The starting design is a 64-residue, three-helix minibinder that lies across the strands and adjoining loops of a T9SS type A sorting domain-containing protein from Ignavibacteriota.

Target sequence: MVAGFEQINEQAIRDTLASRCLNWLSENVVGIDDQGSLPLAFDLKQNYPNPFNPSTKIAFTLSEKSLTTLKVYDILGNEIITLINEEKPAGTYEVNFDASKLSSGVYLYKLQSNGLVQTRKMLMLK

Starting binder: SNFFEALAGLDPETRARVMALMVENMDEAIDEIDEKAAQNGGKISDKEFKRIMRKYARKYLKLL

Predicted structure:
Amino acid sequence: MVAGFEQINEQAIRDTLASRCLNWLSENVVGIDDQGSLPLAFDLKQNYPNPFNPSTKIAFTLSEKSLTTLKVYDILGNEIITLINEEKPAGTYEVNFDASKLSSGVYLYKLQSNGLVQTRKMLMLK
Amino acid sequence: SNFFEALAGLDPETRARVMALMVENMDEAIDEIDEKAAQNGGKISDKEFKRIMRKYARKYLKLL
Repeated sequence: MVAGFEQINEQAIRDTLASRCLNWLSENVVGIDDQGSLPLAFDLKQNYPNPFNPSTKIAFTLSEKSLTTLKVYDILGNEIITLINEEKPAGTYEVNFDASKLSSGVYLYKLQSNGLVQTRKMLMLK
Repeated sequence: SNFFEALAGLDPETRARVMALMVENMDEAIDEIDEKAAQNGGKISDKEFKRIMRKYARKYLKLL
């Protein structure tokens, strides 16, 4: 069993049903037992720490190898920086973001890969 | 830069209220961004992203 299951209540019901479907499909496909790992989902995690000053870490997971971008924007939608713009295999990743030259405020970071997008906000407080 | 200068000129209570509303408006912008991306094969152009961000920025800039 993977750690972290006990922190989910109402989401756990929906995730349990989805897990059972994925598990059933995995048993019919077979091939994950050699690696000892579960399939990863496309997921952009909340940065940590948040709020931050002046540095934070952004973690994400990719389900498939694909061209991947991770970009940071200000509240007007101007791109501040591109943290990732390259092909990445499936896996778990963590990137540092240093906002030492930026003003306090709300910023967005957007992960795009394999036809999927997730966006989150982060708060920099100097 | 000018936005944060405007915030600094407000009294602390008003500034906190504006910051809270700004954070809430960002959730709406994020929802629209993700919805547009889902409608377009999981992609959103930089131009469309900026258009959405500026639309919601206008809403909370009116609170200043």

Helix 2 covers the strands, with M26 and I30 against target L108 and D27 in a salt bridge with target K121. Helix 3 sets F49 against target Y73 and K110, and M53 against the loop around target I75, while helix 1 contributes F3 and F4. All structures and effects here are computed rather than measured, so real binding may differ.

## Design 1: D31->N

D31, on helix 2, has no lasting contact with the target. Put simply, D31->N is predicted to leave the binder sticking just as before. The asparagine makes no steady contact either, which probably explains why the charge matters little. The starting design remains the reference, meaning the best so far.

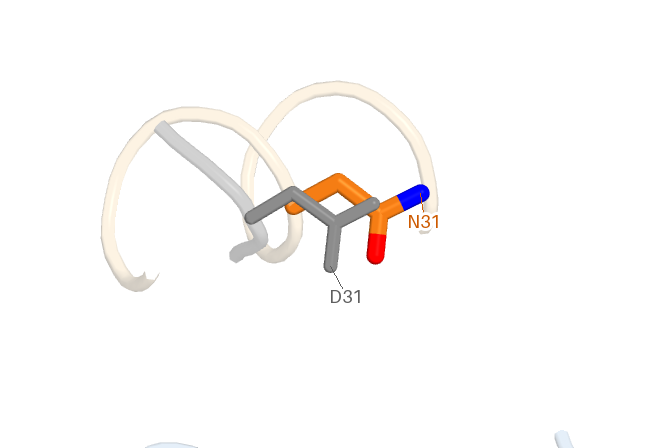
D31->N, with the old side chain gray and the new one orange; target residues, blue elsewhere, are too distant to draw. These views use one predicted model apiece and draw its polar contacts as dashes; the text follows the consensus of the predictions, so the two can differ.

## Design 2: D46->E + Y60->N

On helix 3, D46 grazes target K71 and K110, and Y60 rests on target I75. With both edits, predicted affinity increases, making this the reference. The pose shifts, E46 forms a salt bridge with target K110, and N60 hydrogen-bonds to the target's I75 backbone. Glutamate's extra reach plausibly helps, though either edit could be responsible.

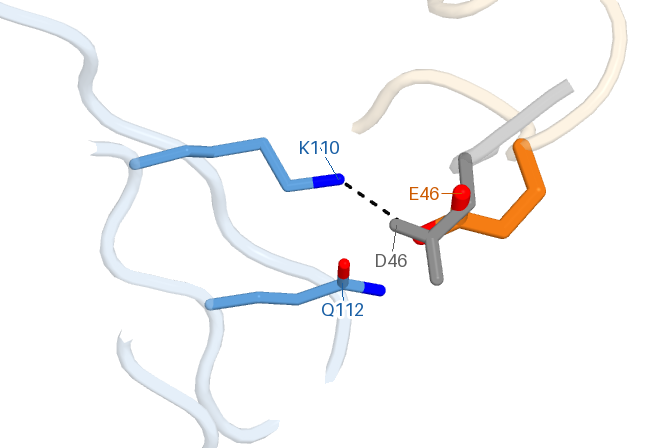
D46->E beside target K110 and Q112, with the old binder overlaid on the new pose.

## Design 3: F4->L + I30->Y

F4 brushes target S103 and S104, while I30 packs against target L108, R120 and K121. Set against the reference, this variant's modelled binding is far inferior. No reliable pose emerges. Tyrosine may be too bulky against the strands, but the pair doesn't isolate it.

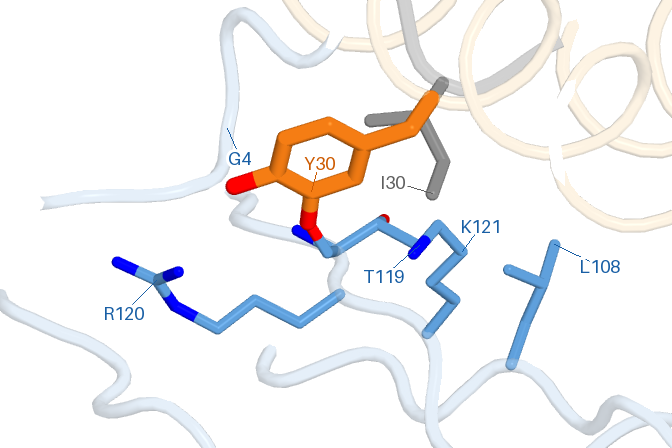
I30->Y with target L108, T119, R120 and K121.

## Design 4: F4->V + F49->H

F4 sits loosely by target S103 and S104, and F49 leans on target Y73 and K110. In short, the binder is predicted to stick much less tightly. It cannot be placed with confidence, possibly because the smaller, more polar histidine gives up useful packing, although valine may contribute.

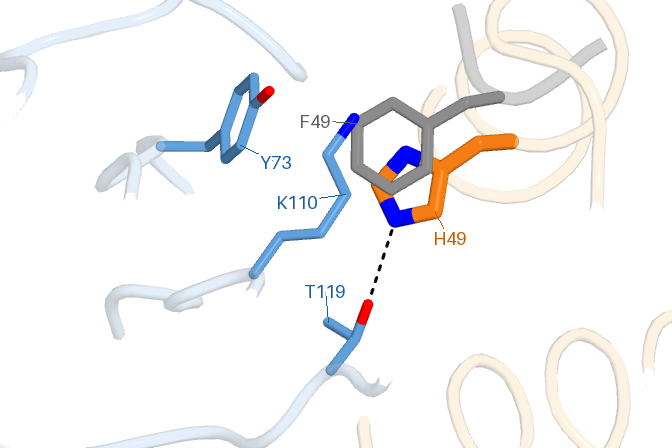
F49->H with target Y73, K110 and T119.

## Design 5: V23->A

V23, on helix 2, only skims target V106 and K121. With alanine, affinity is expected to rise, and this becomes the reference. A23 settles against target K121, and binder M19 reaches target G105. Alanine favors helices more than beta-branched valine does, which may help seat helix 2.

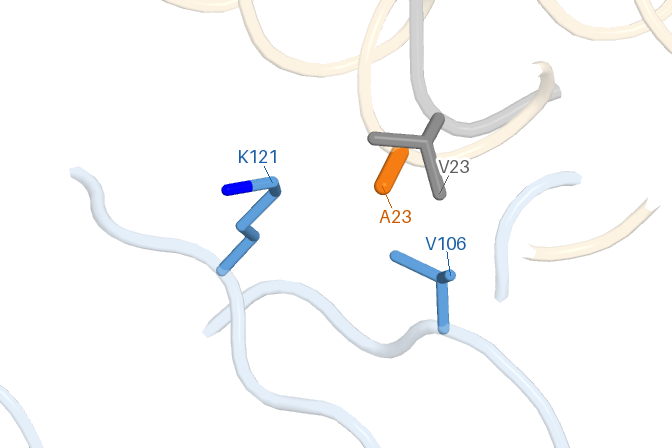
V23->A beside target V106 and K121.

## Design 6: F4->W + I30->P

F4 now touches target S103, and I30 contacts target L108 and T119 through K121. Computed binding is about level with the reference, so neither edit is kept. In a shifted pose, W4 hardly reaches target S104, while P30 retains all of isoleucine's partners except K121. Proline usually strains a helix, but its compact nonpolar ring may suit this space.

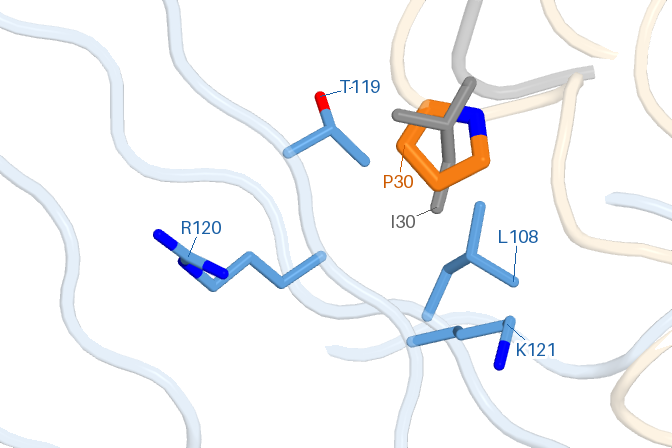
I30->P against target L108, T119, R120 and K121.

## Design 7: I30->F

This time I30 changes alone, over target L108 and T119 through K121. Put simply, phenylalanine makes the predicted grip far weaker. No dependable pose is found, as with tyrosine, suggesting that an aromatic ring doesn't fit between this helix and the strands.

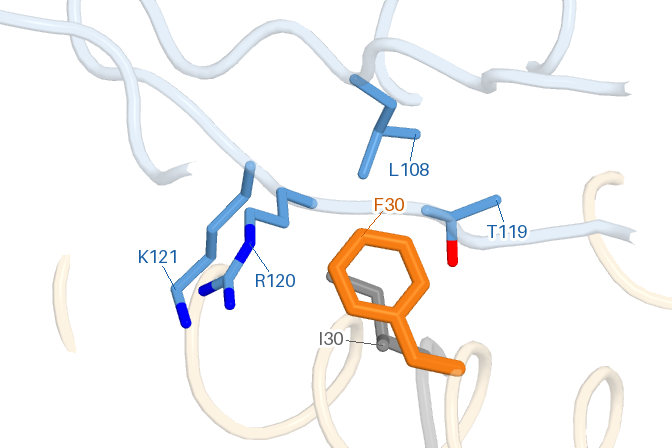
I30->F with target L108, T119, R120 and K121.

## Design 8: F4->Y + D31->N

F4 rests on target S103, and D31 has no steady partner. With these edits, computed affinity increases, and both enter the reference. Y4 packs against target D74, I75, S103, G105 and Y107, and hydrogen-bonds to the target backbone at I75 and V106. N31 still has no partner and was neutral alone, so the gain probably comes from tyrosine, whose hydroxyl can both donate and accept a hydrogen bond.

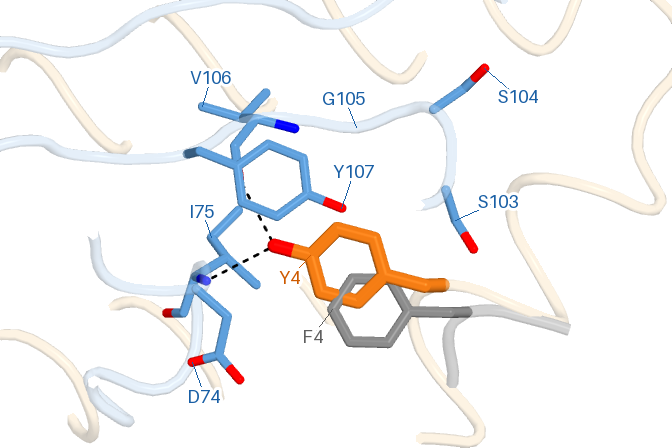
F4->Y among target D74, I75 and S103 through Y107.

## Design 9: A23->L + D27->N

A23 and D27 both touch target K121, the aspartate through a salt bridge. Compared with the reference, predicted binding is far poorer. L23 adds contact with target V106, but neutral N27 loses the bridge, and binder Y4 loses its hold on target D74 and I75. The missing charge is a likely cause, though it isn't tested alone.

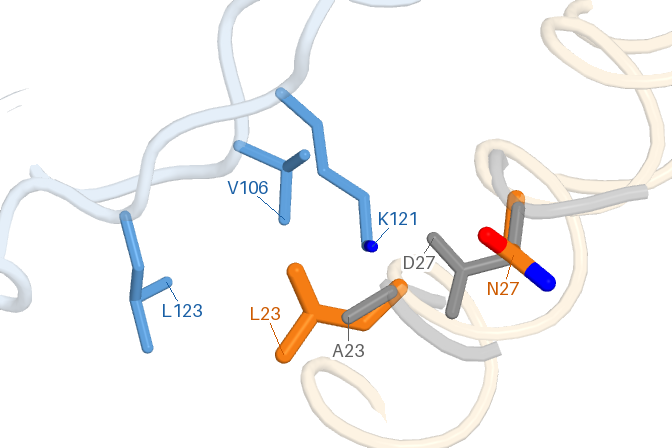
A23->L + D27->N near target V106, K121 and L123.

## Design 10: Y4->S + L7->S

On helix 1, Y4 bonds to the target backbone, and L7 lightly touches target S104 and G105. The upshot is a binder expected to stick much less tightly. S4 merely grazes target S103 and S104, and S7 has no stable contact. Serine has a hydroxyl too, but presumably lacks the reach and packing surface of tyrosine.

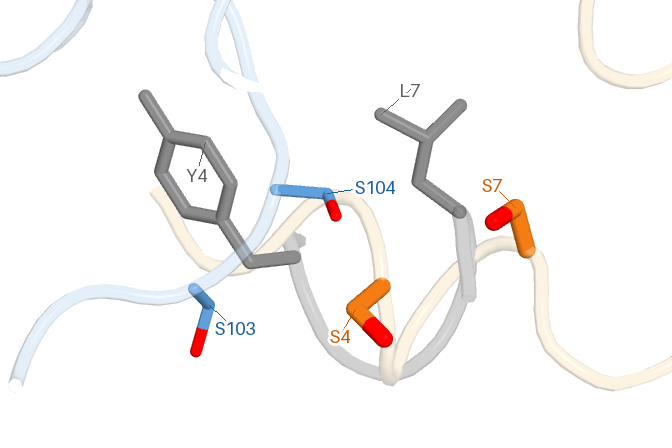
Y4->S + L7->S near target S103 and S104, with the old binder overlaid on the new pose.

## Design 11: A23->W + A37->V

Along helix 2, A23 meets target K121 and A37 just reaches target V117. With both replaced, predicted affinity stays about put, and the reference stands. W23 spreads over target V106 and K121 through L123, while V37 remains peripheral. Position 23 evidently has room, but binder Y4 loses some packing, which may offset any gain.

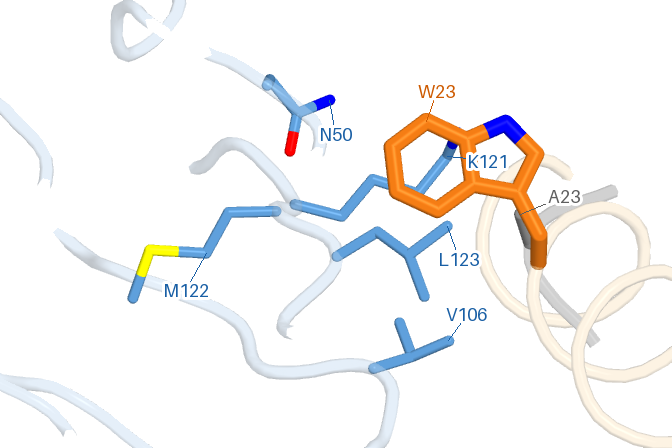
A23->W with target V106, K121, M122 and L123.

## Design 12: A23->Q

A23, next to target K121, now changes alone. Modelled binding is essentially indistinguishable from the reference, so alanine stays. Q23 touches target V106, K121 and L123, yet the added contact brings no clear benefit. This tolerance of larger residues points further toward D27->N as the problem in design 9.

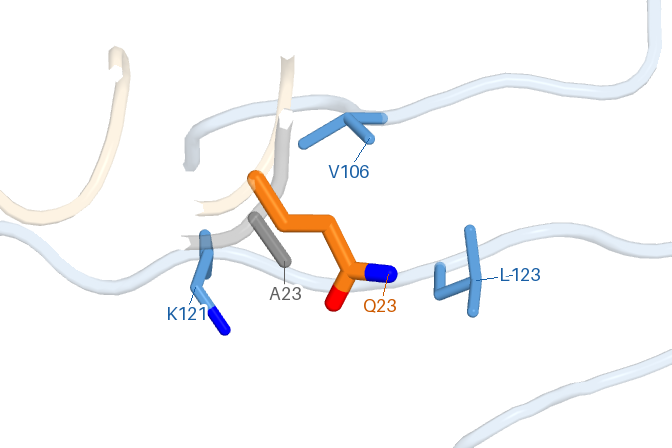
A23->Q with target V106, K121 and L123.

## Design 13: Y4->H + N60->A

Y4 bonds to the backbone of target I75 and V106, while N60 now scarcely touches I75. Put simply, the pair is predicted to loosen binding greatly. H4 keeps target S103 and Y107 but hydrogen-bonds to the S104 backbone instead, and A60 has no steady contact. Histidine seems too short to reproduce tyrosine's bonds.

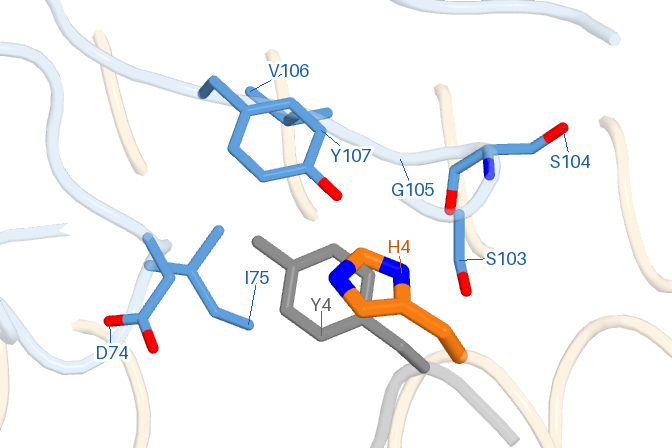
Y4->H among target D74, I75 and S103 through Y107.

## Design 14: F3->Y

F3, on helix 1, lies against target I75. With tyrosine there, affinity is expected to hold roughly steady, and the edit isn't kept. Y3 also touches target L76 but makes no hydrogen bond to the target, which may be why this hydroxyl adds little.

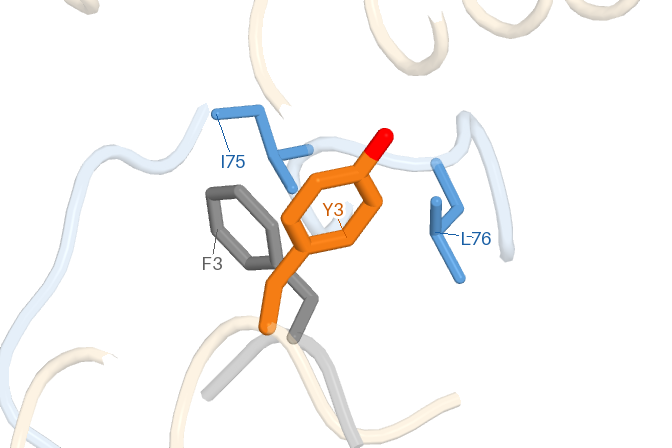
F3->Y beside target I75 and L76.

## Design 15: I44->M + F49->S

I44, in the loop before helix 3, contacts target V117, and F49 covers target Y73 and K110. Against the reference, computed binding is far inferior. The pose shifts, with the M44 backbone hydrogen-bonding to target Q112 and G115, and S49 to target K110. These bonds apparently cannot repay the lost nonpolar packing and binder Y4's separation from target I75.

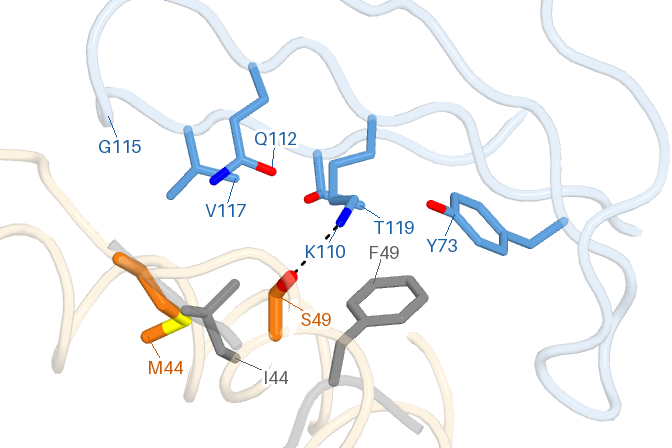
I44->M + F49->S with target Y73, K110, Q112, G115 and V117.

## Design 16: Y4->H + N60->K

Y4 links the backbones of target I75 and V106, and N60 sits at the edge of I75. In brief, the modelled binder sticks far less tightly. H4 only brushes target S103, and K60 finds no lasting partner. Histidine is the common factor with design 13, although position 60 changes in both.

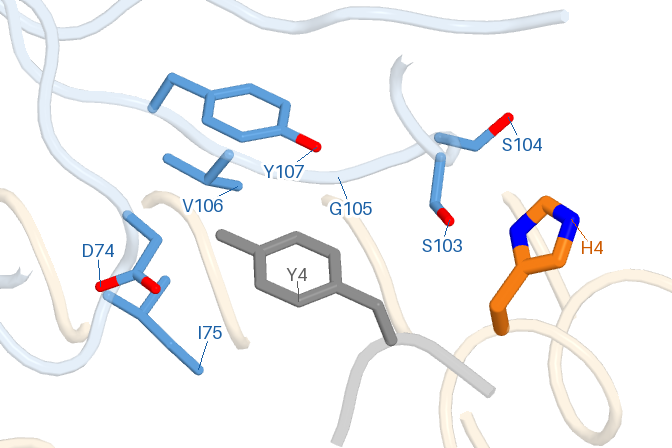
Y4->H with target D74, I75 and S103 through Y107.

## Design 17: M53->W

M53 nestles against target I75, G77 and L108. With tryptophan, predicted affinity falls sharply. W53 adds target Y73 and D74, including a bond to the D74 backbone, but binder Y4 loses its bond to target V106, and binder K50 its bond to target N78. The large ring probably disturbs the fit elsewhere.

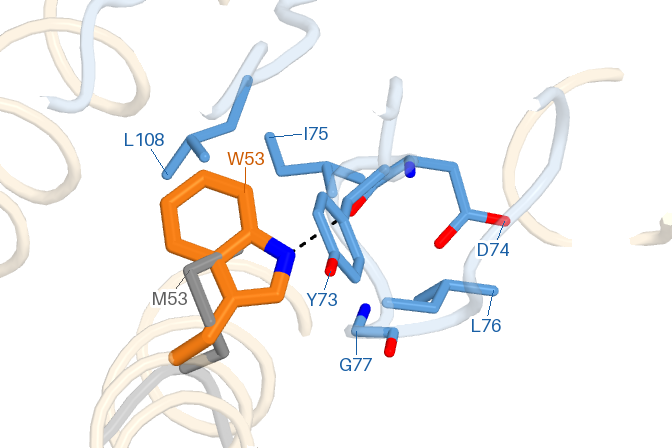
M53->W among target Y73 through G77 and L108.

## Design 18: M53->P

The edit again replaces M53, on target I75, G77 and L108. Set beside the reference, predicted binding is much the same, so methionine stays. P53 keeps target G77 and L108, while binder Y4, M22 and M26 gain packing on target V106. That may compensate, though the contacts don't explain how helix 3 tolerates proline.

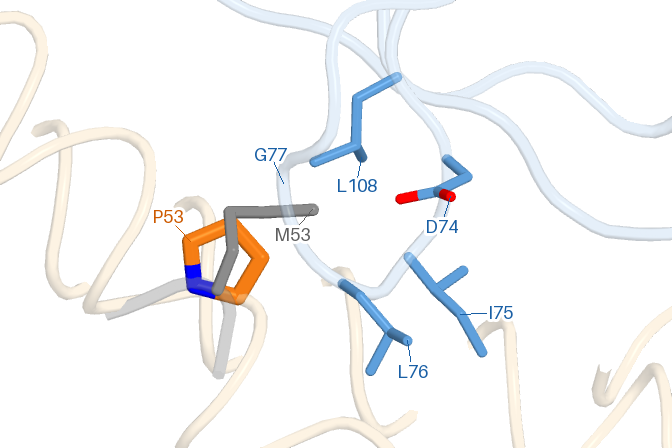
M53->P beside target D74 through G77 and L108.

## What the predictions favor

The best overall is design 8, carrying F4->Y + V23->A + D31->N + D46->E + Y60->N. It is predicted to bind far better than the start, with a confidently modelled interface.

Final binder: SNFYEALAGLDPETRARVMALMAENMDEAINEIDEKAAQNGGKISEKEFKRIMRKYARKNLKLL

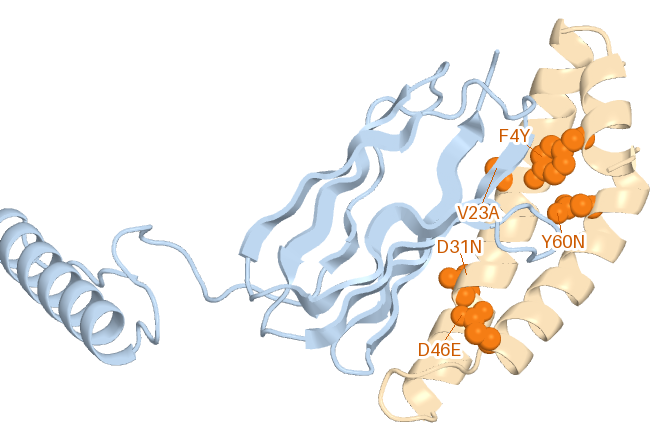
The final complex, with the target pale blue, the binder pale orange and side chains that differ from the start as orange spheres.

The predictions favor tyrosine at binder position 4, bonding to the target backbone at I75 and V106. They also favor nonpolar, nonaromatic side chains at 30 and 53, around target L108. On the weaker evidence of paired edits, keep binder F49 and I44 for packing, D27 opposite target K121, and E46 opposite target K110, along with N60.

Alanine suffices at binder position 23, which also accepts glutamine or tryptophan, and positions 3 and 31 tolerate conservative edits. Avoid aromatics at 30 and tryptophan at 53, and be wary of shortening Y4, neutralizing D27 or making 49 polar. Extra contacts elsewhere are not expected to help if they dislodge Y4.